# Shaping a minibinder against thioredoxin

A proline tucked between two cysteines marks one edge of this site on a thioredoxin from Iamiaceae. From there, the surface runs across two helices, the loops leading into them and the N-terminal tail.

Target sequence: MHTPTTAHPSVRVLDEASFDEVVAAPDLPVLVDFWATWCGPCAPMADVLEAFAAAEAGRVVVASVDIDAHPGLARRFEVMSAPTLLLFVDGRPEGRWVGARGPGRLREDLAPHLARG

Starting 81-residue minibinder: RLSLADATATIDDVDDAFGTALLILRDRRGNTFYVFLKREGDRWRANIYAYAPSYYEPRTTRAERSGDRFRIEGVEFTLQR

Co-folded model of the target and the binder:
């Protein structure tokens, strides 16, 4: 069980009911972290994502999905490993990144998608 | 508790604009450490996720930064850039 040491209040926890509602919202891109408790790097990645979400508030919504709790969502988006990040713009998948990454790399990966709002 | 004393940074990633960093460290015994660093005022907080083959022990501590160096639990790590 690889639990984080600090809370992540800036990251919205999703279930199957809230997923489509949040992802389809038209105002901001939605970055979704698909994670699992058996995943070693998922806890540090959640810390990276919390800091990103706080710093980029108003330009991106950051959310998370526990893939063991919601295997239907993992199957729907072909998430085969954790962590996997999916970016949705206007309800459509626009980016996919597999594996943990640090905050600088995360900003670089997302910058092209956040520049247009 | 797994110590950082024998660990060396294999990957580092810093976002100076937001005051965050992630270090991936490995020691000679095969243990991996992910260290998330966040600037909080004039100091840094380090969340340390230590992995051994049969053991997982996360902890939070204070860290210090000087230029391209972090000091965490008494051990200094130089950023590669």
């Amino acid at each position: 069980m690889h639990t984080p040491t600090t809370a992540h209040p800036s990251v919205r926890v999703l279930d199957e009911a809230s997923f489509d509602e949040v992802v389809a919202a038209p105002d901001l891109p939605v970055l979704v972290d698909f994670w699992a408790t058996w995943c070693g790097p998922c806890a540090p990645m959640a810390d990276v994502l919390e800091a990103f979400a706080a710093a980029e508030a108003g330009r991106v919504v950051v959310a998370s999905v526990d893939i063991d709790a919601h295997p239907g969502l993992a199957r729907r988006f072909e998430v085969m490993s954790a962590p996997t990040l999916l970016l949705f713009v206007d309800g459509r998948p626009e980016g996919r990144w597999v594996g943990a990454r640090g905050p600088g790399r995360l900003r670089e990966d997302l910058a092209p998608h956040l520049a247009r709002g | 508790r797994l110590s950082l004393a024998d660990a060396t940074a294999t990957i580092d990633d810093v976002d100076d604009a937001f005051g965050t960093a992630l270090l991936i460290l490995r020691d000679r015994r095969g243990n991996t450490f992910y260290v998330f660093l966040k600037r909080e005022g004039d100091r840094w907080r380090a969340n340390i996720y230590a992995y051994a083959p049969s053991y997982y022990e996360p902890r939070t501590t204070r860290a210090e930064r000087s230029g391209d160096r972090f000091r965490i639990e008494g051990v200094e790590f130089t950023l590669q850039r």

All structures and binding changes here are computed by a model, not measured. Each round mutates the working design, the best so far, and is judged against it.

1. D13Q/F18Q is predicted to weaken binding sharply. On the binder's first strand, Asp13 hydrogen-bonds to the backbone of the target's Gly104 and Arg105, while the binder's loop residue Phe18 rests against the target's Ala55, Glu56 and Arg107. The variant has no reliable placement. Aspartate suits the exposed backbone NH groups at the start of a helix, but either mutation could be responsible.

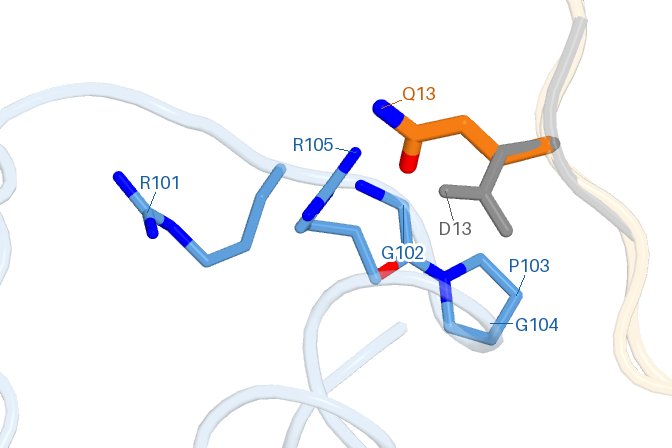
D13Q on the earlier pose near target Gly104 and Arg105, with the old side chain gray, the new one orange and target residues blue. Each close-up shows one of several predicted models, with close polar atoms joined by dashes; a bond that most other predictions lack is treated as absent in the text.

2. F18D alone gives a large predicted loss. The model cannot settle on a complex once this ring becomes a carboxylate. A negative charge beside the target's Glu56 may be unwelcome, even with its Arg107 nearby.

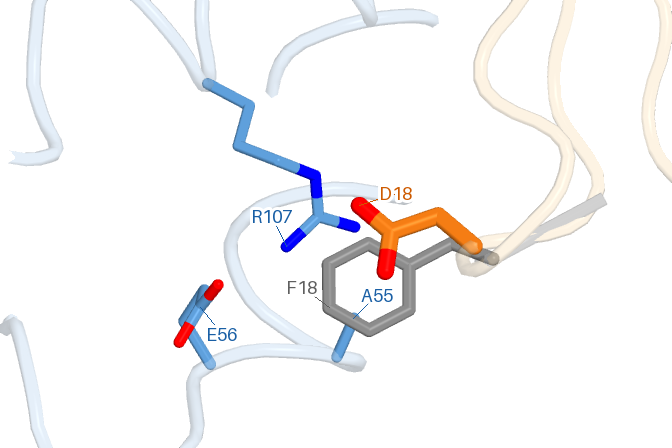
F18D on the earlier pose, beside target Ala55, Glu56 and Arg107.

3. With A52S, the modelled interaction gets stronger, and the mutation joins the working design. Neither alanine nor serine at this spot on the binder's fourth strand keeps a steady hold on the target, so the contacts do not explain the gain.

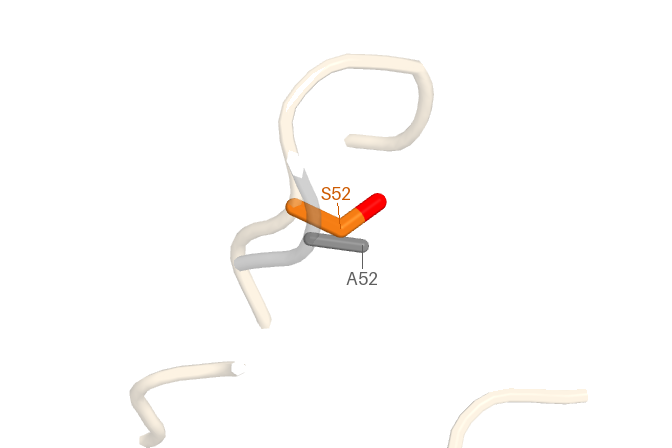
A52S, with no target residue close enough to draw.

4. D15T/Y49F is strongly disfavored by the calculation, which finds no dependable pose. The binder's Asp15 had formed a salt bridge with the target's Arg107, and its Tyr49 had hydrogen-bonded to the target's Asp47 and Thr5 backbone. Threonine lacks the charge and phenylalanine the hydroxyl, and either absence might matter.

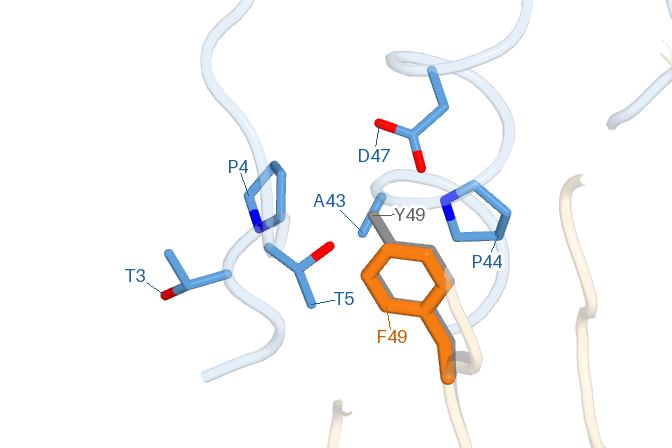
Y49F on the earlier pose, near target Thr5, Ala43, Pro44 and Asp47.

5. R59P brings a steep predicted loss. Arg59, on the binder's fifth strand, only grazes the target's Thr5, yet with proline the pose shifts. The binder's Asn47 loses its hydrogen bonds to the target's Thr5 and Thr6, and its Tyr49 leaves the target's Pro4. Proline has no backbone NH and may distort the strand here.

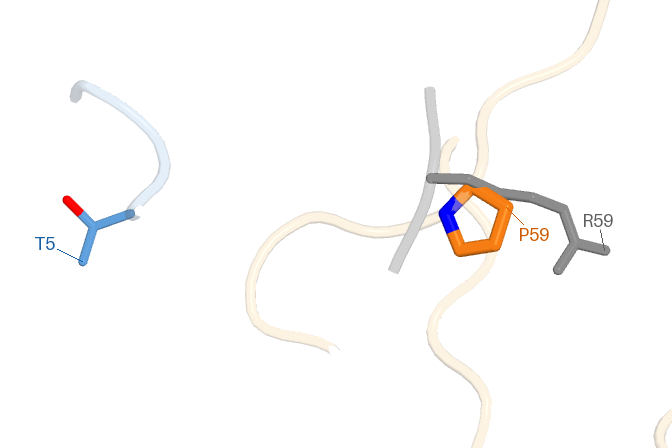
R59P beside target Thr5.

6. F18N leaves predicted binding about where it was, and is not kept. Asparagine only brushes the target's Ala55 and Arg107, where the ring had made fuller contact. In this background, a smaller, neutral side chain appears tolerable.

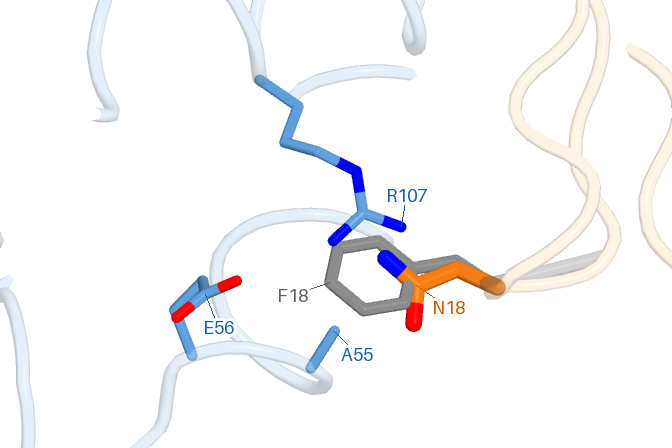
F18N near target Ala55, Glu56 and Arg107.

7. Y51F makes little difference to the calculation, so tyrosine stays. On the binder's fourth strand, Tyr51 touches the target's His2 and Gly40 and hydrogen-bonds to the Gly40 backbone. Phenylalanine retains only the packing against that glycine, suggesting that the hydroxyl contributes little.

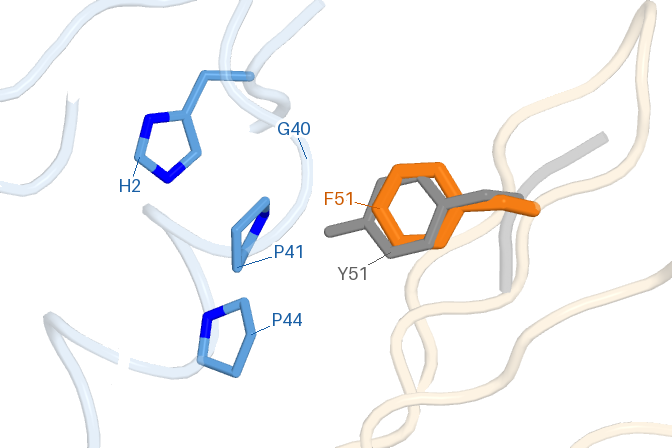
Y51F near target His2, Gly40, Pro41 and Pro44.

8. P58D is predicted to strengthen binding and is carried forward alongside A52S. Pro58, on the binder's fifth strand, lay against the target's Thr5, which aspartate merely skims. The binder's Asn47 and Tyr49 also let go of that threonine. These lost contacts do not account for a gain, though removing proline may relax the strand.

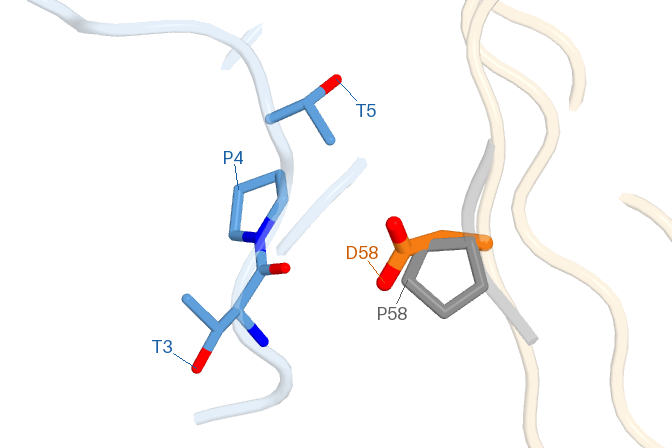
P58D beside target Thr3, Pro4 and Thr5.

9. F18N, now in the design carrying Asp58, makes the modelled interaction much weaker. The ring's contacts with the target's Ala55, Glu56 and Arg107 give way to an uncertain pose. The same mutation was neutral in round 6, so its effect may depend on the background, or the prediction may be unstable here.

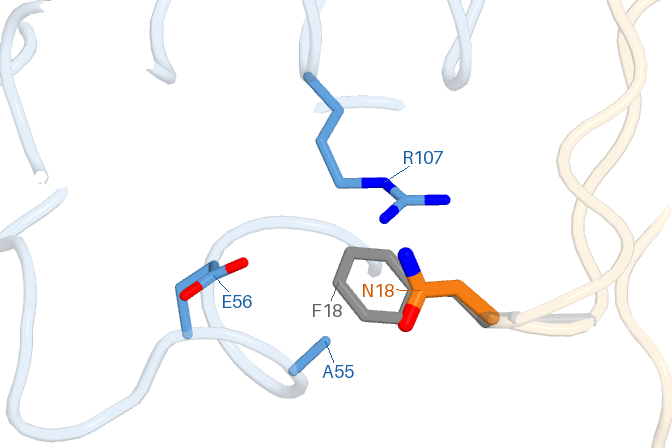
F18N on the earlier pose, facing target Ala55, Glu56 and Arg107.

10. T20A is neither favored nor disfavored, and is set aside. Both side chains touch the target's Pro103 from the binder's second strand, so a methyl group seems sufficient. The binder's Phe36 and Lys38 regain contact with the target's Ala51, without a predicted benefit.

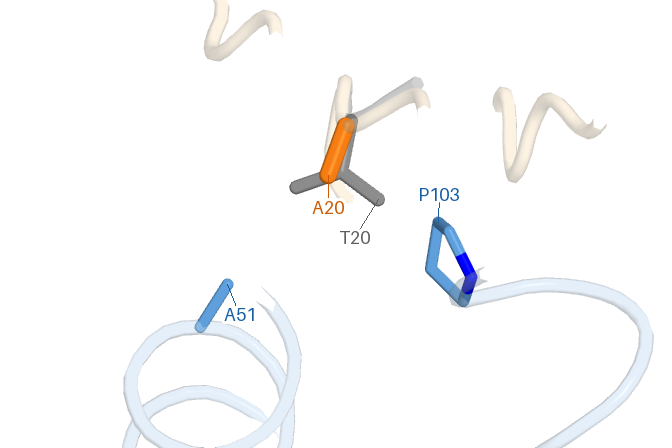
T20A near target Ala51 and Pro103.

11. I11D/I24T yields a predicted gain, and both mutations enter the working design. These positions on the binder's first and second strands make no lasting target contact before or after, and the binder's Tyr51 loses its hold on the target's Gly40. Two hydrophobic side chains have become polar, but the contacts reveal neither why this helps nor which matters.

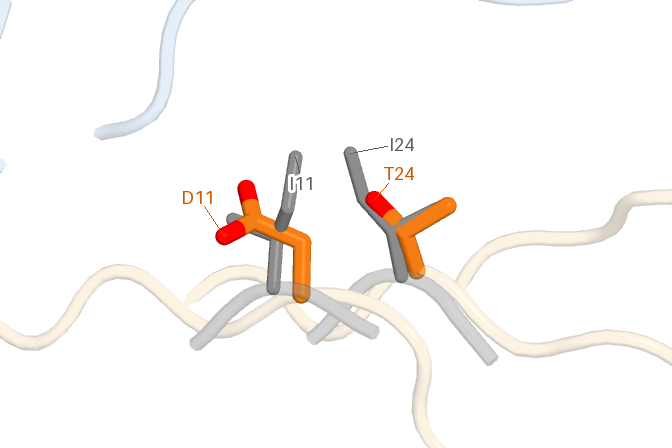
I11D and I24T, with no target residue close enough to draw.

12. Under Y34V/F36K, the modelled interaction gets far weaker. Both rings project from the binder's third strand, Tyr34 onto the target's Pro41 and Pro44, and Phe36 onto its Asp47 and Val48. No convincing complex emerges without them. Valine may be too short to cover the prolines, and lysine may suit the nonpolar patch poorly, but the effects cannot be separated.

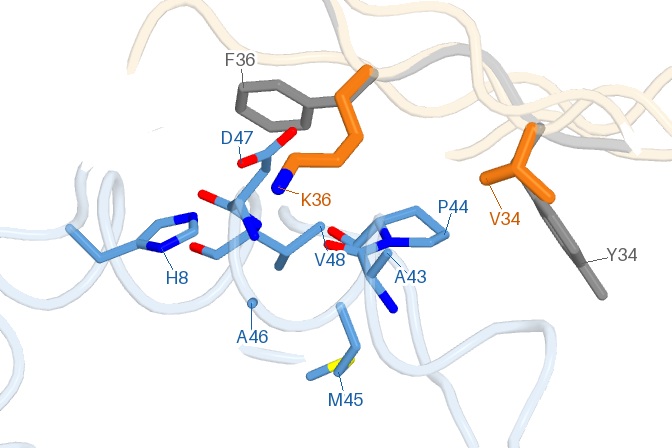
Y34V and F36K on the earlier pose, near target Pro44, Asp47 and Val48.

13. Y49L is predicted to weaken binding. From the binder's fourth strand, leucine still reaches the target's Ala43 and Pro44, but loses tyrosine's packing and hydrogen bond with the target's Asp47. New contacts from the binder's Leu22, Tyr51 and Asp58 do not make up the difference. The position seems to benefit from tyrosine's reach, its hydroxyl or both.

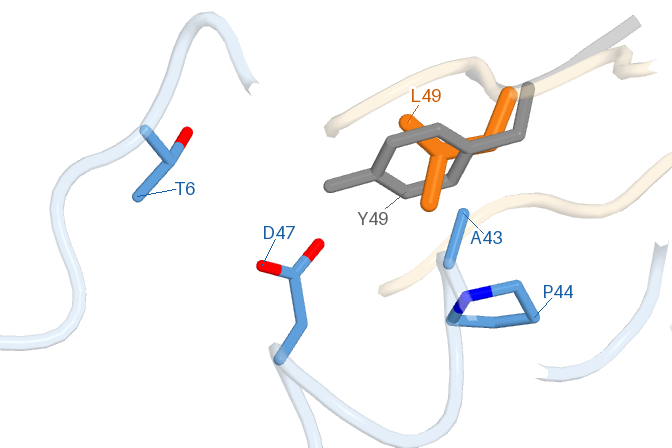
Y49L near target Ala43, Pro44 and Asp47.

14. The calculation heavily disfavors F36G/Y49L. The binder gives up both rings that meet the target's Asp47, along with its cover over the target's Val48, and cannot be placed with confidence. The predicted loss exceeds that of Y49L alone, pointing to an added cost from glycine, through lost packing or a floppier strand.

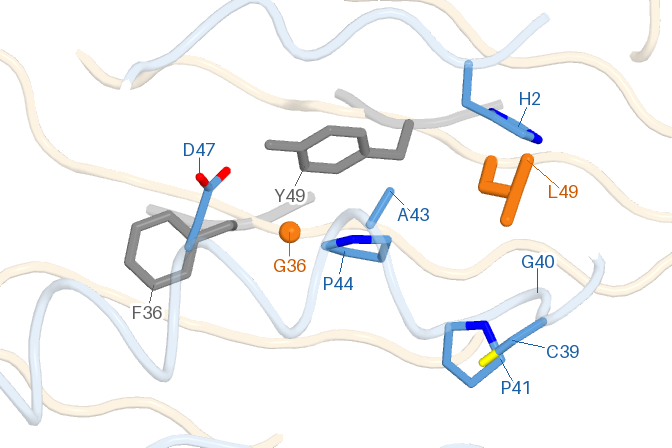
F36G and Y49L, with target Pro41, Ala43, Pro44 and Asp47.

15. N47R has no clear effect on predicted binding and is not adopted. On the binder's fourth strand, Asn47 hydrogen-bonds to the target's Asp47. Arginine bonds to the target's Thr6 instead, forming no salt bridge with the aspartate, while the binder's Tyr51 returns to the target's Gly40. The exchange looks roughly even.

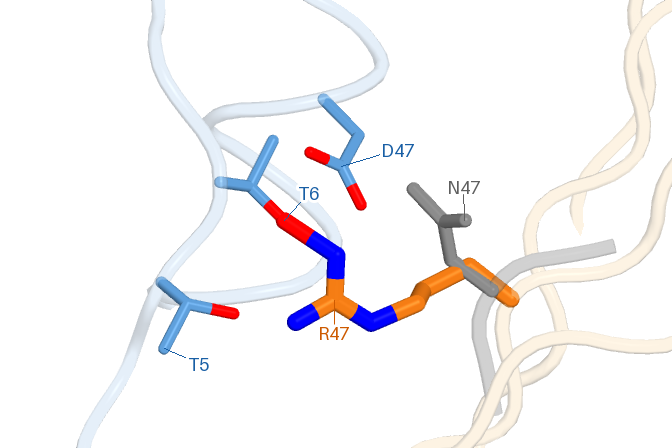
N47R near target Thr5, Thr6 and Asp47.

16. With F18G/Y51K, the modelled interaction holds about level, and the working design is unchanged. Glycine retains only a faint contact with the target's Arg107, lysine drops tyrosine's contact with the target's His2, and the binder's Asp15 leaves the target's Gly104. Neither ring appears essential in this combination. Glycine might let the loop adapt in ways other replacements cannot.

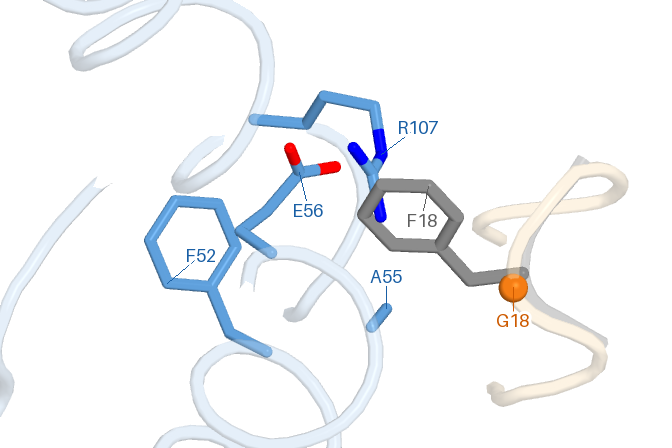
F18G near target Ala55, Glu56 and Arg107.

17. A17W/Y49N produces a large predicted loss, with no trustworthy pose. Ala17, in the binder's loop, had only light contact with the target's Arg107, and tryptophan may crowd it. Asparagine is probably too short to span the target's Ala43, Pro44 and Asp47 as Tyr49 did. Either mutation could be at fault.

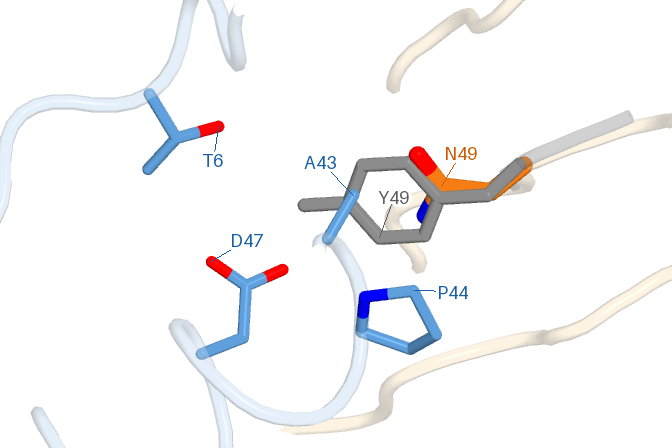
Y49N on the earlier pose, near target Ala43, Pro44 and Asp47.

The best design overall comes from round 11 and carries I11D/I24T/A52S/P58D. It is predicted to bind far more strongly than the start, with a confidently modelled interface.

Final sequence: RLSLADATATDDDVDDAFGTALLTLRDRRGNTFYVFLKREGDRWRANIYAYSPSYYEDRTTRAERSGDRFRIEGVEFTLQR

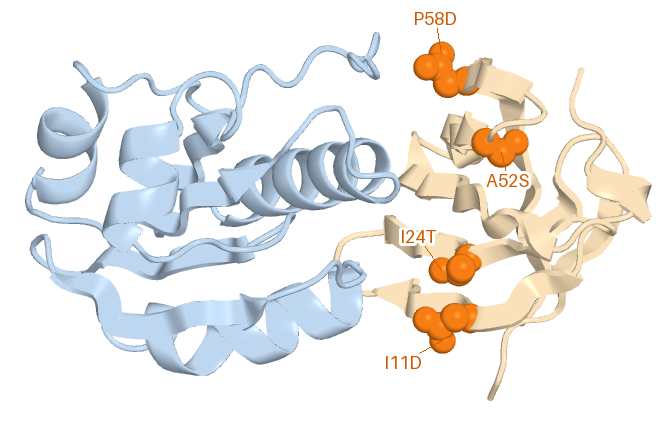
The final complex, with the target pale blue, the binder pale orange and the side chains that differ from the start as orange spheres.

The predictions favor a binder that lays aromatic side chains along the target's helix from Pro41 to Val48. The binder's Tyr34 covers the prolines, Phe36 meets Val48, and Tyr49 combines packing with a hydrogen bond to the target's Asp47. Tyr49 has the most direct support, since replacing it alone gives a predicted loss.

At the other helix, the favored design keeps binder Asp13 against the target's Gly104 and Arg105 backbone, and binder Asp15 paired with the target's Arg107, although both were tested only alongside other mutations. Nearby, binder Leu22 touches the target's Gly102, and threonine or alanine serves at binder position 20. Phenylalanine is the safest choice at binder position 18, where replacements give mixed results. Binder positions 47 and 51 are more forgiving.

The calculation argues against aspartate at binder position 18, proline at 59 and stripping away the central rings. Its gains come from polar side chains at the rim or away from the target: Ser52, Asp58, and Asp11 together with Thr24, all added with the aromatic and acidic contact residues left in place.